# Redesigning a three-helix minibinder against HypA

The target is the hydrogenase maturation nickel metallochaperone HypA from Thermoplasmata.

Target sequence: MHYHVPASEEIVVAIYKALKKHGTIDSQTKMRDMVMEELHMLDRKYRVSPQRVRKLAVKAGFIRMEIKSREGEGEISRCPVCNSKLKKIKNFSLWGKQVIIGYRCPVCNYKSGVKKQIPTRYIFHLNEGSDGSNDPMEIIIK

Starting binder, 79 residues: NIKNIIIKIFEVLFSLLDSGNKELFKEIYEKFFDIFLEIEENDDDDDDDDDESDEVRIIKMFISYFKVLLKWFFKMQNQ

In silico complex, binder last:
């Protein structure tokens, strides 16, 4: 059986539709399942991975993602949410030298301290942005 | 500003389609159709500039979403 791959914008609109129908969705797998339910109205052969849904949700203009994480070990180079290259956050030490105090993702606003953060759960909210935030995406790490 | 207007239009069109108000959806979409075409034509003319503002990027994203709403509209007419 041949499966079809939906366009990115079809997935994003399906994410919006799933969140409007179901409210907050509290896991990546559940989010994918509900997105596929909406996509099947367009093409019953559509399939999408949970990782692709998550990456597109981060870039969408109407989604706020809450990420629960734990500290891990090792160097951090790529955003665990969207796989974009991380930028270093630097500050000055008491002796005037620059030191790295954390990392941020320029795409999705993911932030970490010096230690690697390993996501353990993704929670998807519809960003009904009454607060006028200029950032169309918000990521909360606990 | 234009970003906020585009987002609001998307929300209105989605709500009309979700509630089954196909006639009003079509009327509103048709009034904005020429605007969507003009925005896309200007994008093609700006291929040489990578310093695109976040506002323009968001507008382009939502124009793509409008095309998806139209696809759903035609699916609903075939029911």
């Amino acid at each position: 059986m041949h499966y079809h791959v939906p366009a990115s914008e079809e997935i994003v609109v399906a994410i919006y539709k799933a969140l409007k129908k179901h409210g907050t969705i509290d896991s990546q797998t559940k989010m994918r399942d509900m997105v596929m339910e909406e996509l099947h109205m367009l093409d019953r052969k559509y399939r999408v991975s949970p990782q692709r849904v998550r990456k597109l949700a981060v870039k969408a203009g109407f989604i706020r993602m809450e990420i629960k994480s734990r500290e891990g070990e090792g160097e951090i180079s790529r955003c665990p949410v969207c796989n974009s290259k991380l930028k270093k956050i630097k500050n000055f030490s008491l002796w005037g030298k620059q030191v790295i105090i954390g990392y941020r993702c320029p795409v999705c606003n993911y932030k970490s301290g010096v230690k690697k953060q390993i996501p353990t759960r993704y929670i998807f909210h519809l960003n009904e942005g009454s607060d006028g935030s200029n950032d169309p995406m918000e990521i909360i790490i606990k | 500003n234009i970003k906020n207007i585009i987002i609001k239009i998307f929300e209105v069109l989605f709500s009309l389609l979700d509630s089954g108000n196909k006639e009003l959806f079509k009327e509103i979409y048709e009034k904005f159709f020429d605007i969507f075409l003009e925005i896309e034509e200007n994008d093609d003319d700006d291929d040489d500039d990578d310093d695109e503002s976040d506002e323009v990027r968001i507008i382009k994203m939502f124009i793509s979403y409008f095309k998806v709403l139209l696809k759903w509209f035609f699916k609903m007419q075939n029911q």

Every structure, contact and binding outcome described here is inferred from computed models; nothing was measured in the laboratory.

## Round 1: Y65H

Replacing Tyr65 on the binder's third helix with histidine leaves predicted binding greatly reduced, so the starting design remains the parent. In the parent, Tyr65 lies against target residues Glu9, Val12, Val13 and Phe62, a mostly greasy patch with an acid at its edge. With His65 the model finds no placement it can trust, so no new contacts can be read. A likely reason is that histidine is smaller and more polar than tyrosine, and so covers this patch less well.

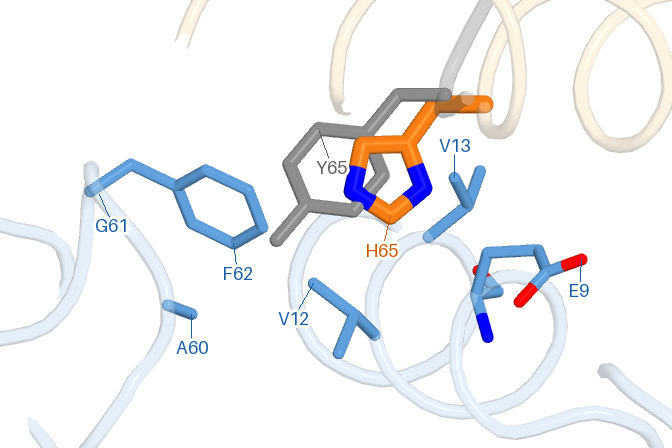
Y65H, with the old side chain in gray, the new one in orange and target residues Glu9, Val12, Val13, Ala60, Gly61 and Phe62 in blue. Only one of the repeated predictions is pictured each time, with dashes for its possible hydrogen bonds; the text goes by what most predictions agree on, which may be fewer bonds.

## Round 2: F14R

Phe14, on the binder's first helix, becomes arginine, and predicted binding drops sharply; the parent is kept. Phe14 rests on the target's Tyr16, Lys17 and Lys20. The arginine version has no reliable pose. Charge offers a plausible explanation: a positive side chain is being placed beside two target lysines, where the parent has a neutral ring.

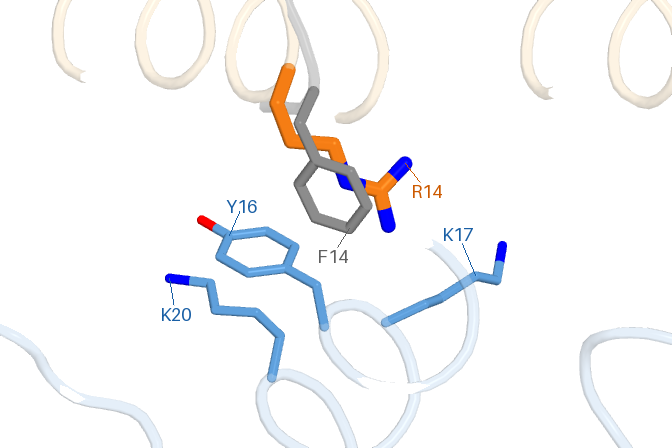
F14R beside target residues Tyr16, Lys17 and Lys20.

## Round 3: M61H and L69E

Two substitutions on helix 3, M61H and L69E, together make predicted binding much worse, and neither is carried forward. The parent's Met61 only grazes target Lys59, Ala60 and Gly61, while Leu69 makes slight contact with target Val13. Such thin contacts don't account for so large a loss. Swapping two greasy residues for polar or charged ones may disturb the binder itself, but the pair can't be separated, and the new pose is too uncertain to consult.

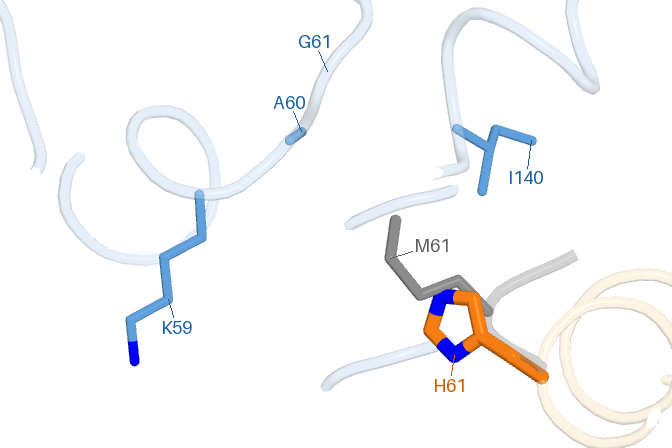
M61H near target residues Lys59, Ala60, Gly61 and Ile140.

## Round 4: F10Y

With F10Y, on helix 1, predicted binding is essentially unchanged, and the parent stays in place. Phe10 originally sits on target Tyr16. Tyr10 instead meets target Val12 and Phe62, and the whole pose shifts. Around it, the binder's Phe14 gives up Lys17 and Lys20 but reaches target Phe62, while Leu17 and Asp18 pick up Tyr16, the latter through a hydrogen bond. Gains and losses appear to balance, perhaps because tyrosine keeps the aromatic ring.

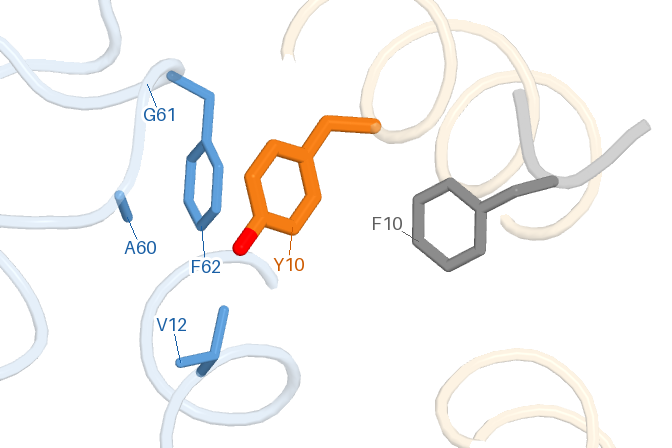
F10Y with target residues Val12, Ala60, Gly61 and Phe62.

## Round 5: V68N

Changing Val68 to asparagine produces a large fall in predicted binding, so valine is retained. This helix 3 residue packs against target Glu9, Glu10 and Val13. No dependable pose emerges for Asn68. Asparagine is close to valine in size but polar, which suggests that it is the greasy character of the side chain that matters next to Val13.

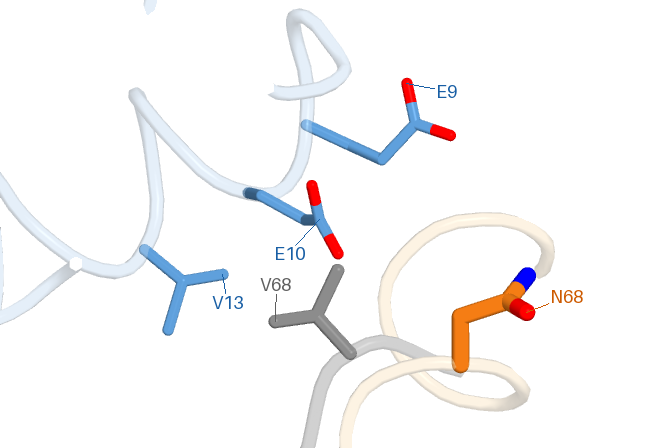
V68N against target residues Glu9, Glu10 and Val13.

## Round 6: F14M

Position 14 is altered again, this time to methionine, and predicted binding is reduced; the parent keeps its phenylalanine. Met14 still touches target Tyr16 and Lys17 and adds Val13, but it loses Lys20. Elsewhere, the binder's Asp18 forms a salt bridge with target Lys17, while Ser64 comes away from Glu9. Methionine is greasy but has no ring, so the flat aromatic face may be part of what Phe14 contributes beside Tyr16 and the lysines.

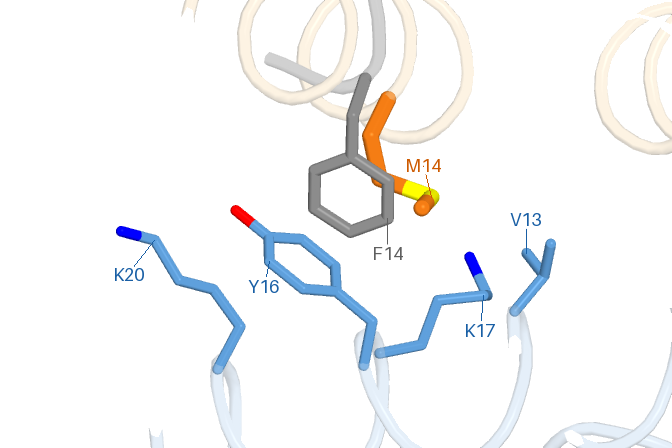
F14M with target residues Val13, Tyr16, Lys17 and Lys20.

## Round 7: F10H

F10H lowers predicted binding, and the parent is unaltered. Phe10 packs on target Tyr16; His10 has no trustworthy placement, so its contacts are unknown. Histidine is aromatic, as tyrosine is, but its ring is smaller and more polar than phenylalanine's, which may weaken the packing here.

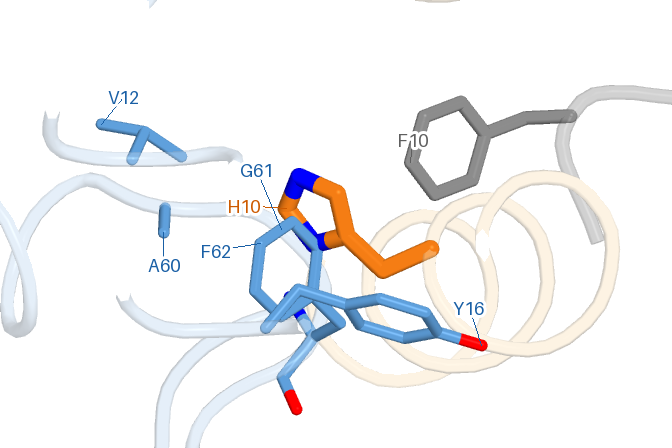
F10H near target residues Val12, Tyr16, Ala60, Gly61 and Phe62.

## Round 8: Y65F and K75Q

Y65F and K75Q, both on helix 3, are tried together; predicted binding is reduced and the parent stands. Phe65 keeps target Glu9, Val12 and Val13 but loses Phe62. Gln75 still packs on target Leu42 but no longer makes the hydrogen bond that Lys75 gives to that residue's backbone. The pose also shifts: the binder's Phe10 trades Tyr16 for Met137, Phe14 loses both lysines, Ile7 gains Ile141, and Glu11 ends up near Asp135, like charge facing like. The lost contacts fit the decline, but the two substitutions can't be told apart.

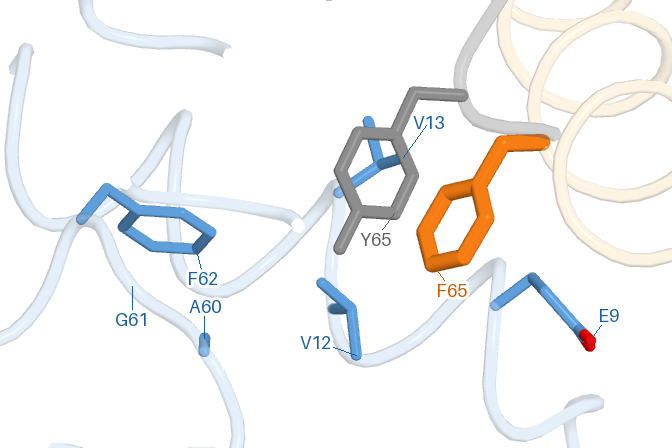
Y65F with target residues Glu9, Val12, Val13, Ala60, Gly61 and Phe62.

## Round 9: F10L and F14T

Both helix 1 phenylalanines change at once, F10L and F14T, and predicted binding falls steeply. The parent is retained. Between them, Phe10 and Phe14 cover target Tyr16, Lys17 and Lys20, and the double variant has no credible pose. Removing two aromatic rings, one of them in favor of a small polar residue, probably strips away much of this packing, though the share owed to each is unknown.

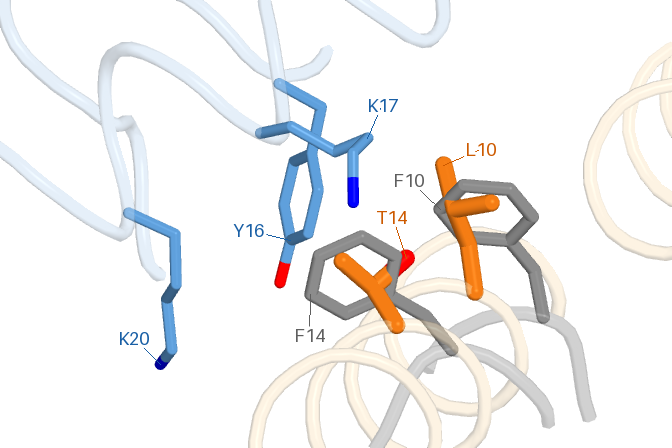
F10L and F14T near target residues Tyr16, Lys17 and Lys20.

## Round 10: Y65L

Leucine in place of Tyr65 also gives strongly reduced predicted binding, and the parent holds. The tyrosine's contacts with target Glu9, Val12, Val13 and Phe62 have no readable counterpart, because the model doesn't settle on a pose. Leucine is greasy but lacks both ring and hydroxyl, so greasiness alone seems not to be enough here.

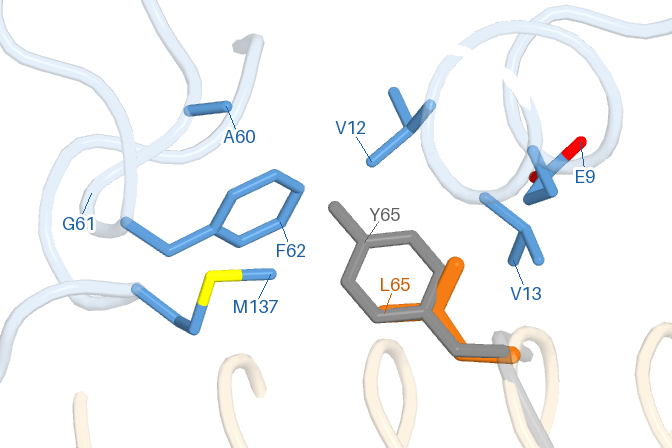
Y65L with target residues Glu9, Val12, Val13, Ala60, Gly61, Phe62 and Met137.

## Round 11: K71Y

Lys71 on helix 3 becomes tyrosine, and predicted binding gets worse; the lysine stays. In the parent it forms a salt bridge with target Glu10. Tyr71 packs on target Leu42 instead, and the neighboring Tyr65 loses Val13. Giving up a charge pair for a greasy contact looks like a poor exchange beside this acid.

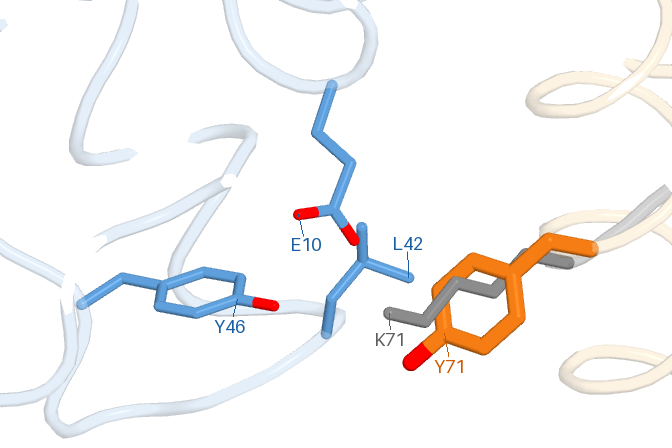
K71Y near target residues Glu10, Leu42 and Tyr46.

## Round 12: W72Y

Trp72, also on helix 3, is replaced by tyrosine, and predicted binding improves. W72Y is carried forward into a new parent. The tryptophan packs on target Val13, Lys17 and Leu42. Tyr72 keeps Lys17 and Leu42, exchanges Val13 for Met41, and adds a side-chain hydrogen bond to the backbone of Glu38, as the pose shifts. The likely advantage is an aromatic ring that still packs while its hydroxyl group satisfies a polar partner.

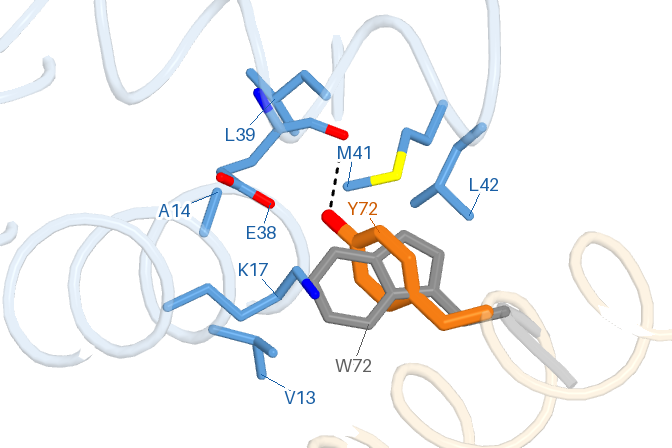
W72Y with target residues Val13, Ala14, Lys17, Glu38, Leu39, Met41 and Leu42.

## Round 13: N1D and K3H

At the start of the binder, N1D in the leading loop and K3H in helix 1 are combined, and predicted binding is reduced relative to the new parent, which remains. Neither original residue has a steady target contact. His3 now packs on target Gly61, and the shifted pose brings Ile6 onto Gly61 and Ile7 onto Phe62 and Asn127. In return, Phe14 loses Lys20 and Ser64 loses Glu9. Those losses may outweigh the gains, but the contacts don't settle the matter.

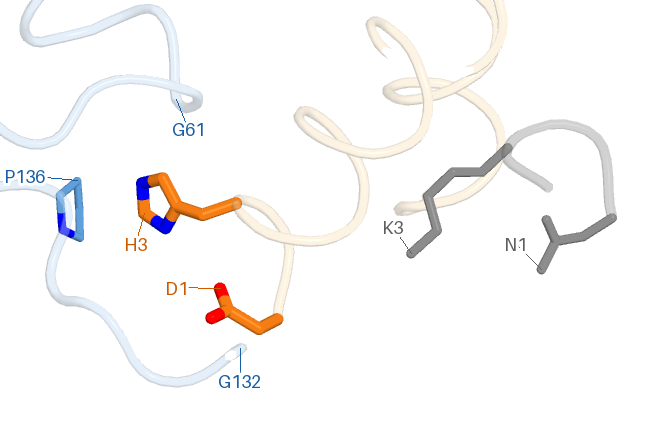
N1D and K3H with target residues Gly61, Gly132 and Pro136.

## Round 14: E11K and Y65R

E11K on helix 1 and Y65R on helix 3 together reduce predicted binding, so the parent is unchanged. Glu11 lies against target Asp135, an unfavorable pairing of like charges; Lys11 removes it but only skims Pro136. Arg65 forms a salt bridge with target Glu9 and holds Val13, yet loses Val12. One reading is that a new charge pair doesn't repay the lost aromatic packing, although the two effects aren't isolated.

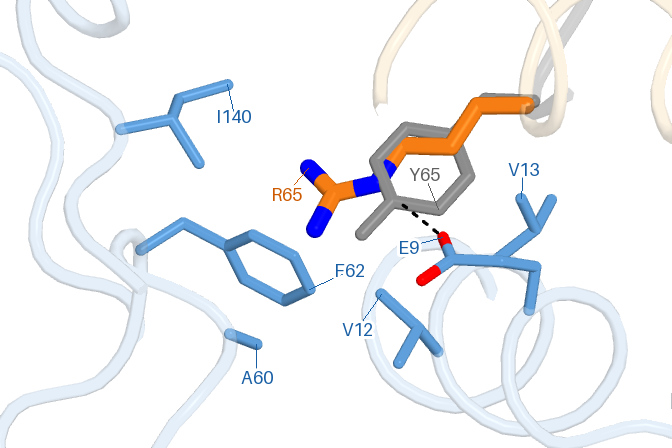
Y65R near target residues Glu9, Val12, Val13, Ala60, Phe62 and Ile140.

## Round 15: I7F and K8R

Two neighbors on helix 1 change, I7F and K8R, and predicted binding is improved; both enter the new parent. Ile7 makes only light contact with target Glu138, whereas Phe7 packs on Phe62, Pro136 and Ile140. Position 8 has no steady target contact before or after. The larger aromatic side chain filling a greasy patch is the probable source of the gain, though K8R was never tested alone.

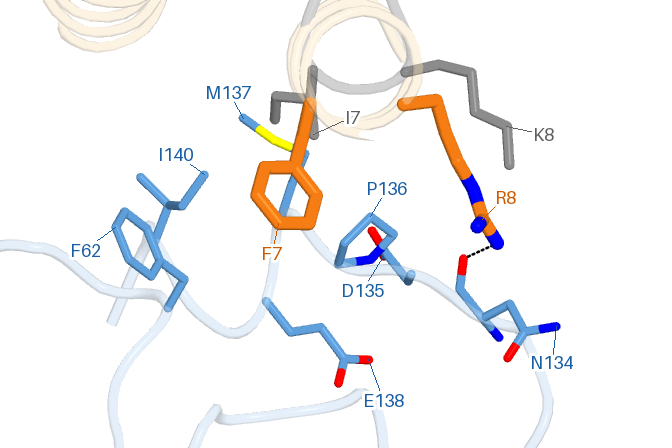
I7F and K8R with target residues Phe62, Asn134, Asp135, Pro136, Met137, Glu138 and Ile140.

## Round 16: E11M and Y65M

With E11M and Y65M introduced together, predicted binding is reduced and the parent persists. In this parent Glu11 just brushes target Tyr16; Met11 packs on Glu128. Met65 keeps Val12 and Val13 and gains Phe62, but loses Glu9. The missing ring and hydroxyl at position 65 could explain the result, but this pair alone can't show it.

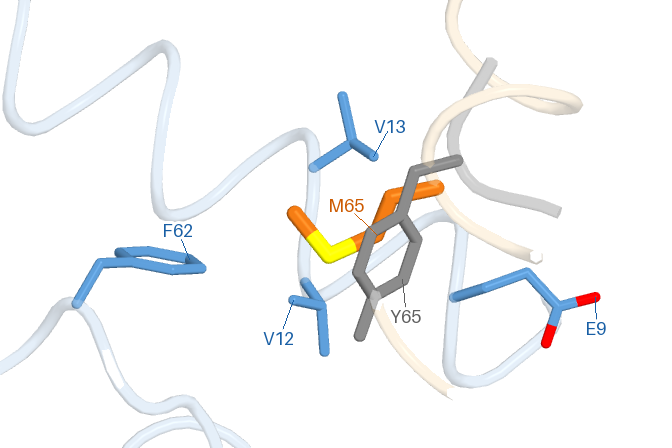
Y65M with target residues Glu9, Val12, Val13 and Phe62.

## Round 17: E11M and I28L

E11M returns, now paired with I28L on helix 2, and predicted binding is about the same; the parent is not replaced. Met11 grazes target Tyr16 just as Glu11 does, and position 28 has no steady target contact with either residue. Little changes at the interface, which fits the outcome. It also hints that Y65M did most of the harm in the previous round, unless I28L is masking a cost.

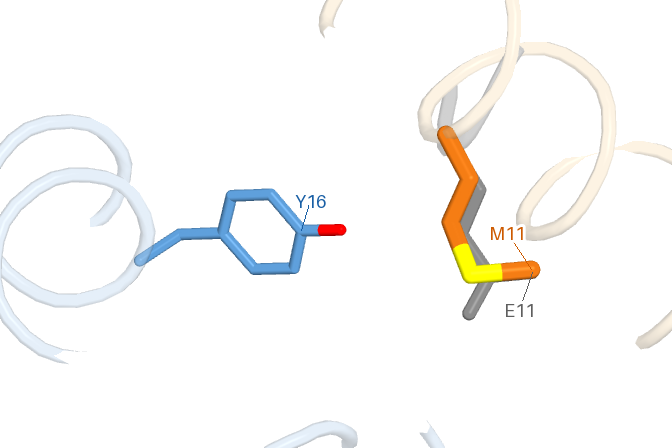
E11M near target residue Tyr16.

## Round 18: K3R

Lys3 on helix 1 becomes arginine with no real change in predicted binding, and the parent keeps its lysine. Both side chains pack on target Met137 and Ile141. Both are also long and positively charged, so the match is unsurprising.

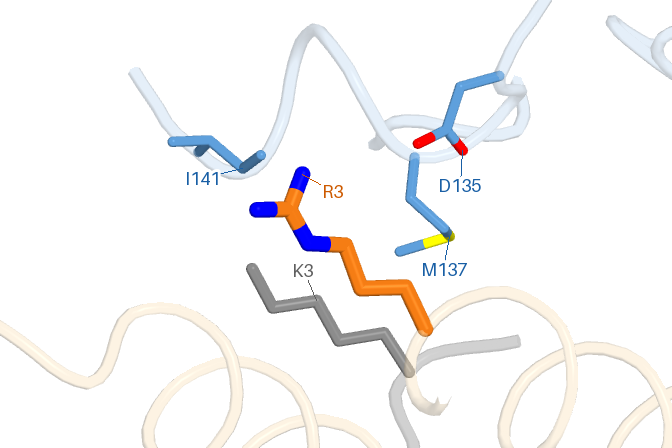
K3R with target residues Asp135, Met137 and Ile141.

## Round 19: K3D and K75I

K3D on helix 1 and K75I on helix 3, taken together, cause a severe loss of predicted binding; the parent stands. Asp3 has no steady target contact, so the packing on Met137 and Ile141 disappears. Ile75 holds Leu42 and adds Met41, and Tyr72 gains Val13 as the pose shifts. The short, negative Asp3 is a reasonable suspect, but K75I can't be cleared.

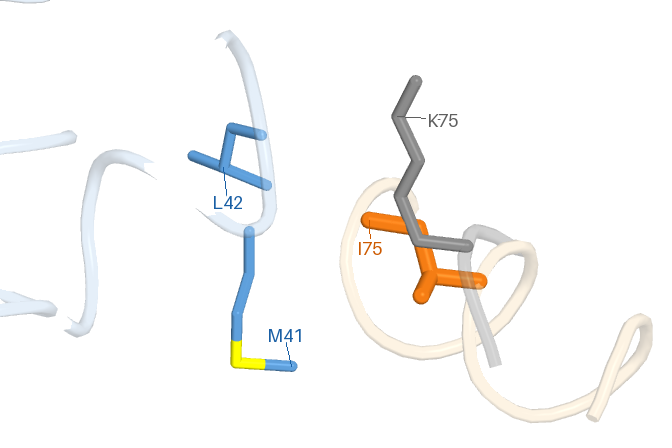
K75I beside target residues Met41 and Leu42.

## The final design

The best design overall is the parent from round 15, carrying W72Y, I7F and K8R. Its predicted binding is far better than that of the starting design.

Final binder: NIKNIIFRIFEVLFSLLDSGNKELFKEIYEKFFDIFLEIEENDDDDDDDDDESDEVRIIKMFISYFKVLLKYFFKMQNQ

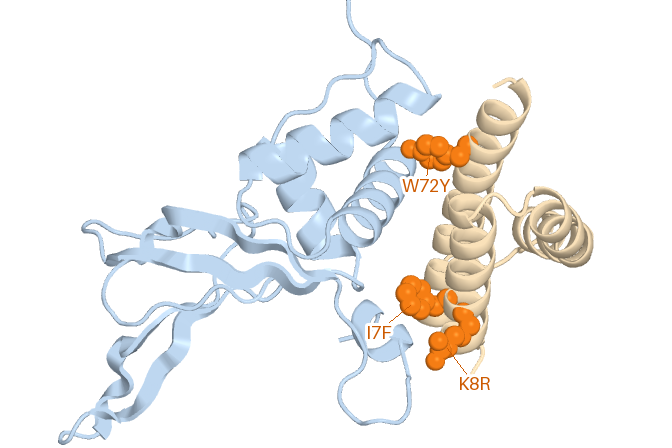
The whole final complex, with the target in pale blue, the binder in pale orange and the side chains that differ from the start as orange spheres.

## What this target wants from a binder

The predictions favor a binder that lays two helices, its first and third, over a greasy target surface edged with charge.

On helix 1, positions 7, 10 and 14 favor aromatic side chains. Phe7 covers target Phe62, Pro136 and Ile140. Position 10 accepts phenylalanine or tyrosine, but not histidine. Phe14 sits over Tyr16, Lys17 and Lys20, where methionine is weaker and arginine much worse. Position 3 suits a long, positive side chain, either lysine or arginine; aspartate there came with a heavy loss, but only alongside K75I.

On helix 3, Tyr65 is the least replaceable residue tested. Histidine and leucine fail badly on their own, while phenylalanine, arginine and methionine each did worse in company with a second substitution. Val68 should stay greasy, and Lys71 should stay positive to pair with target Glu10. Tyrosine at position 72 combines packing with a hydrogen bond to the backbone of Glu38. Lys75 packs on Leu42, but its own importance is unresolved, since it changed only in pairs.

What to avoid, on these predictions, is a positive charge facing Lys17 and Lys20, a polar residue at position 68, or the loss of the aromatic rings at 10, 14 and 65. New contacts are no guarantee either: several variants gained some and still ranked lower.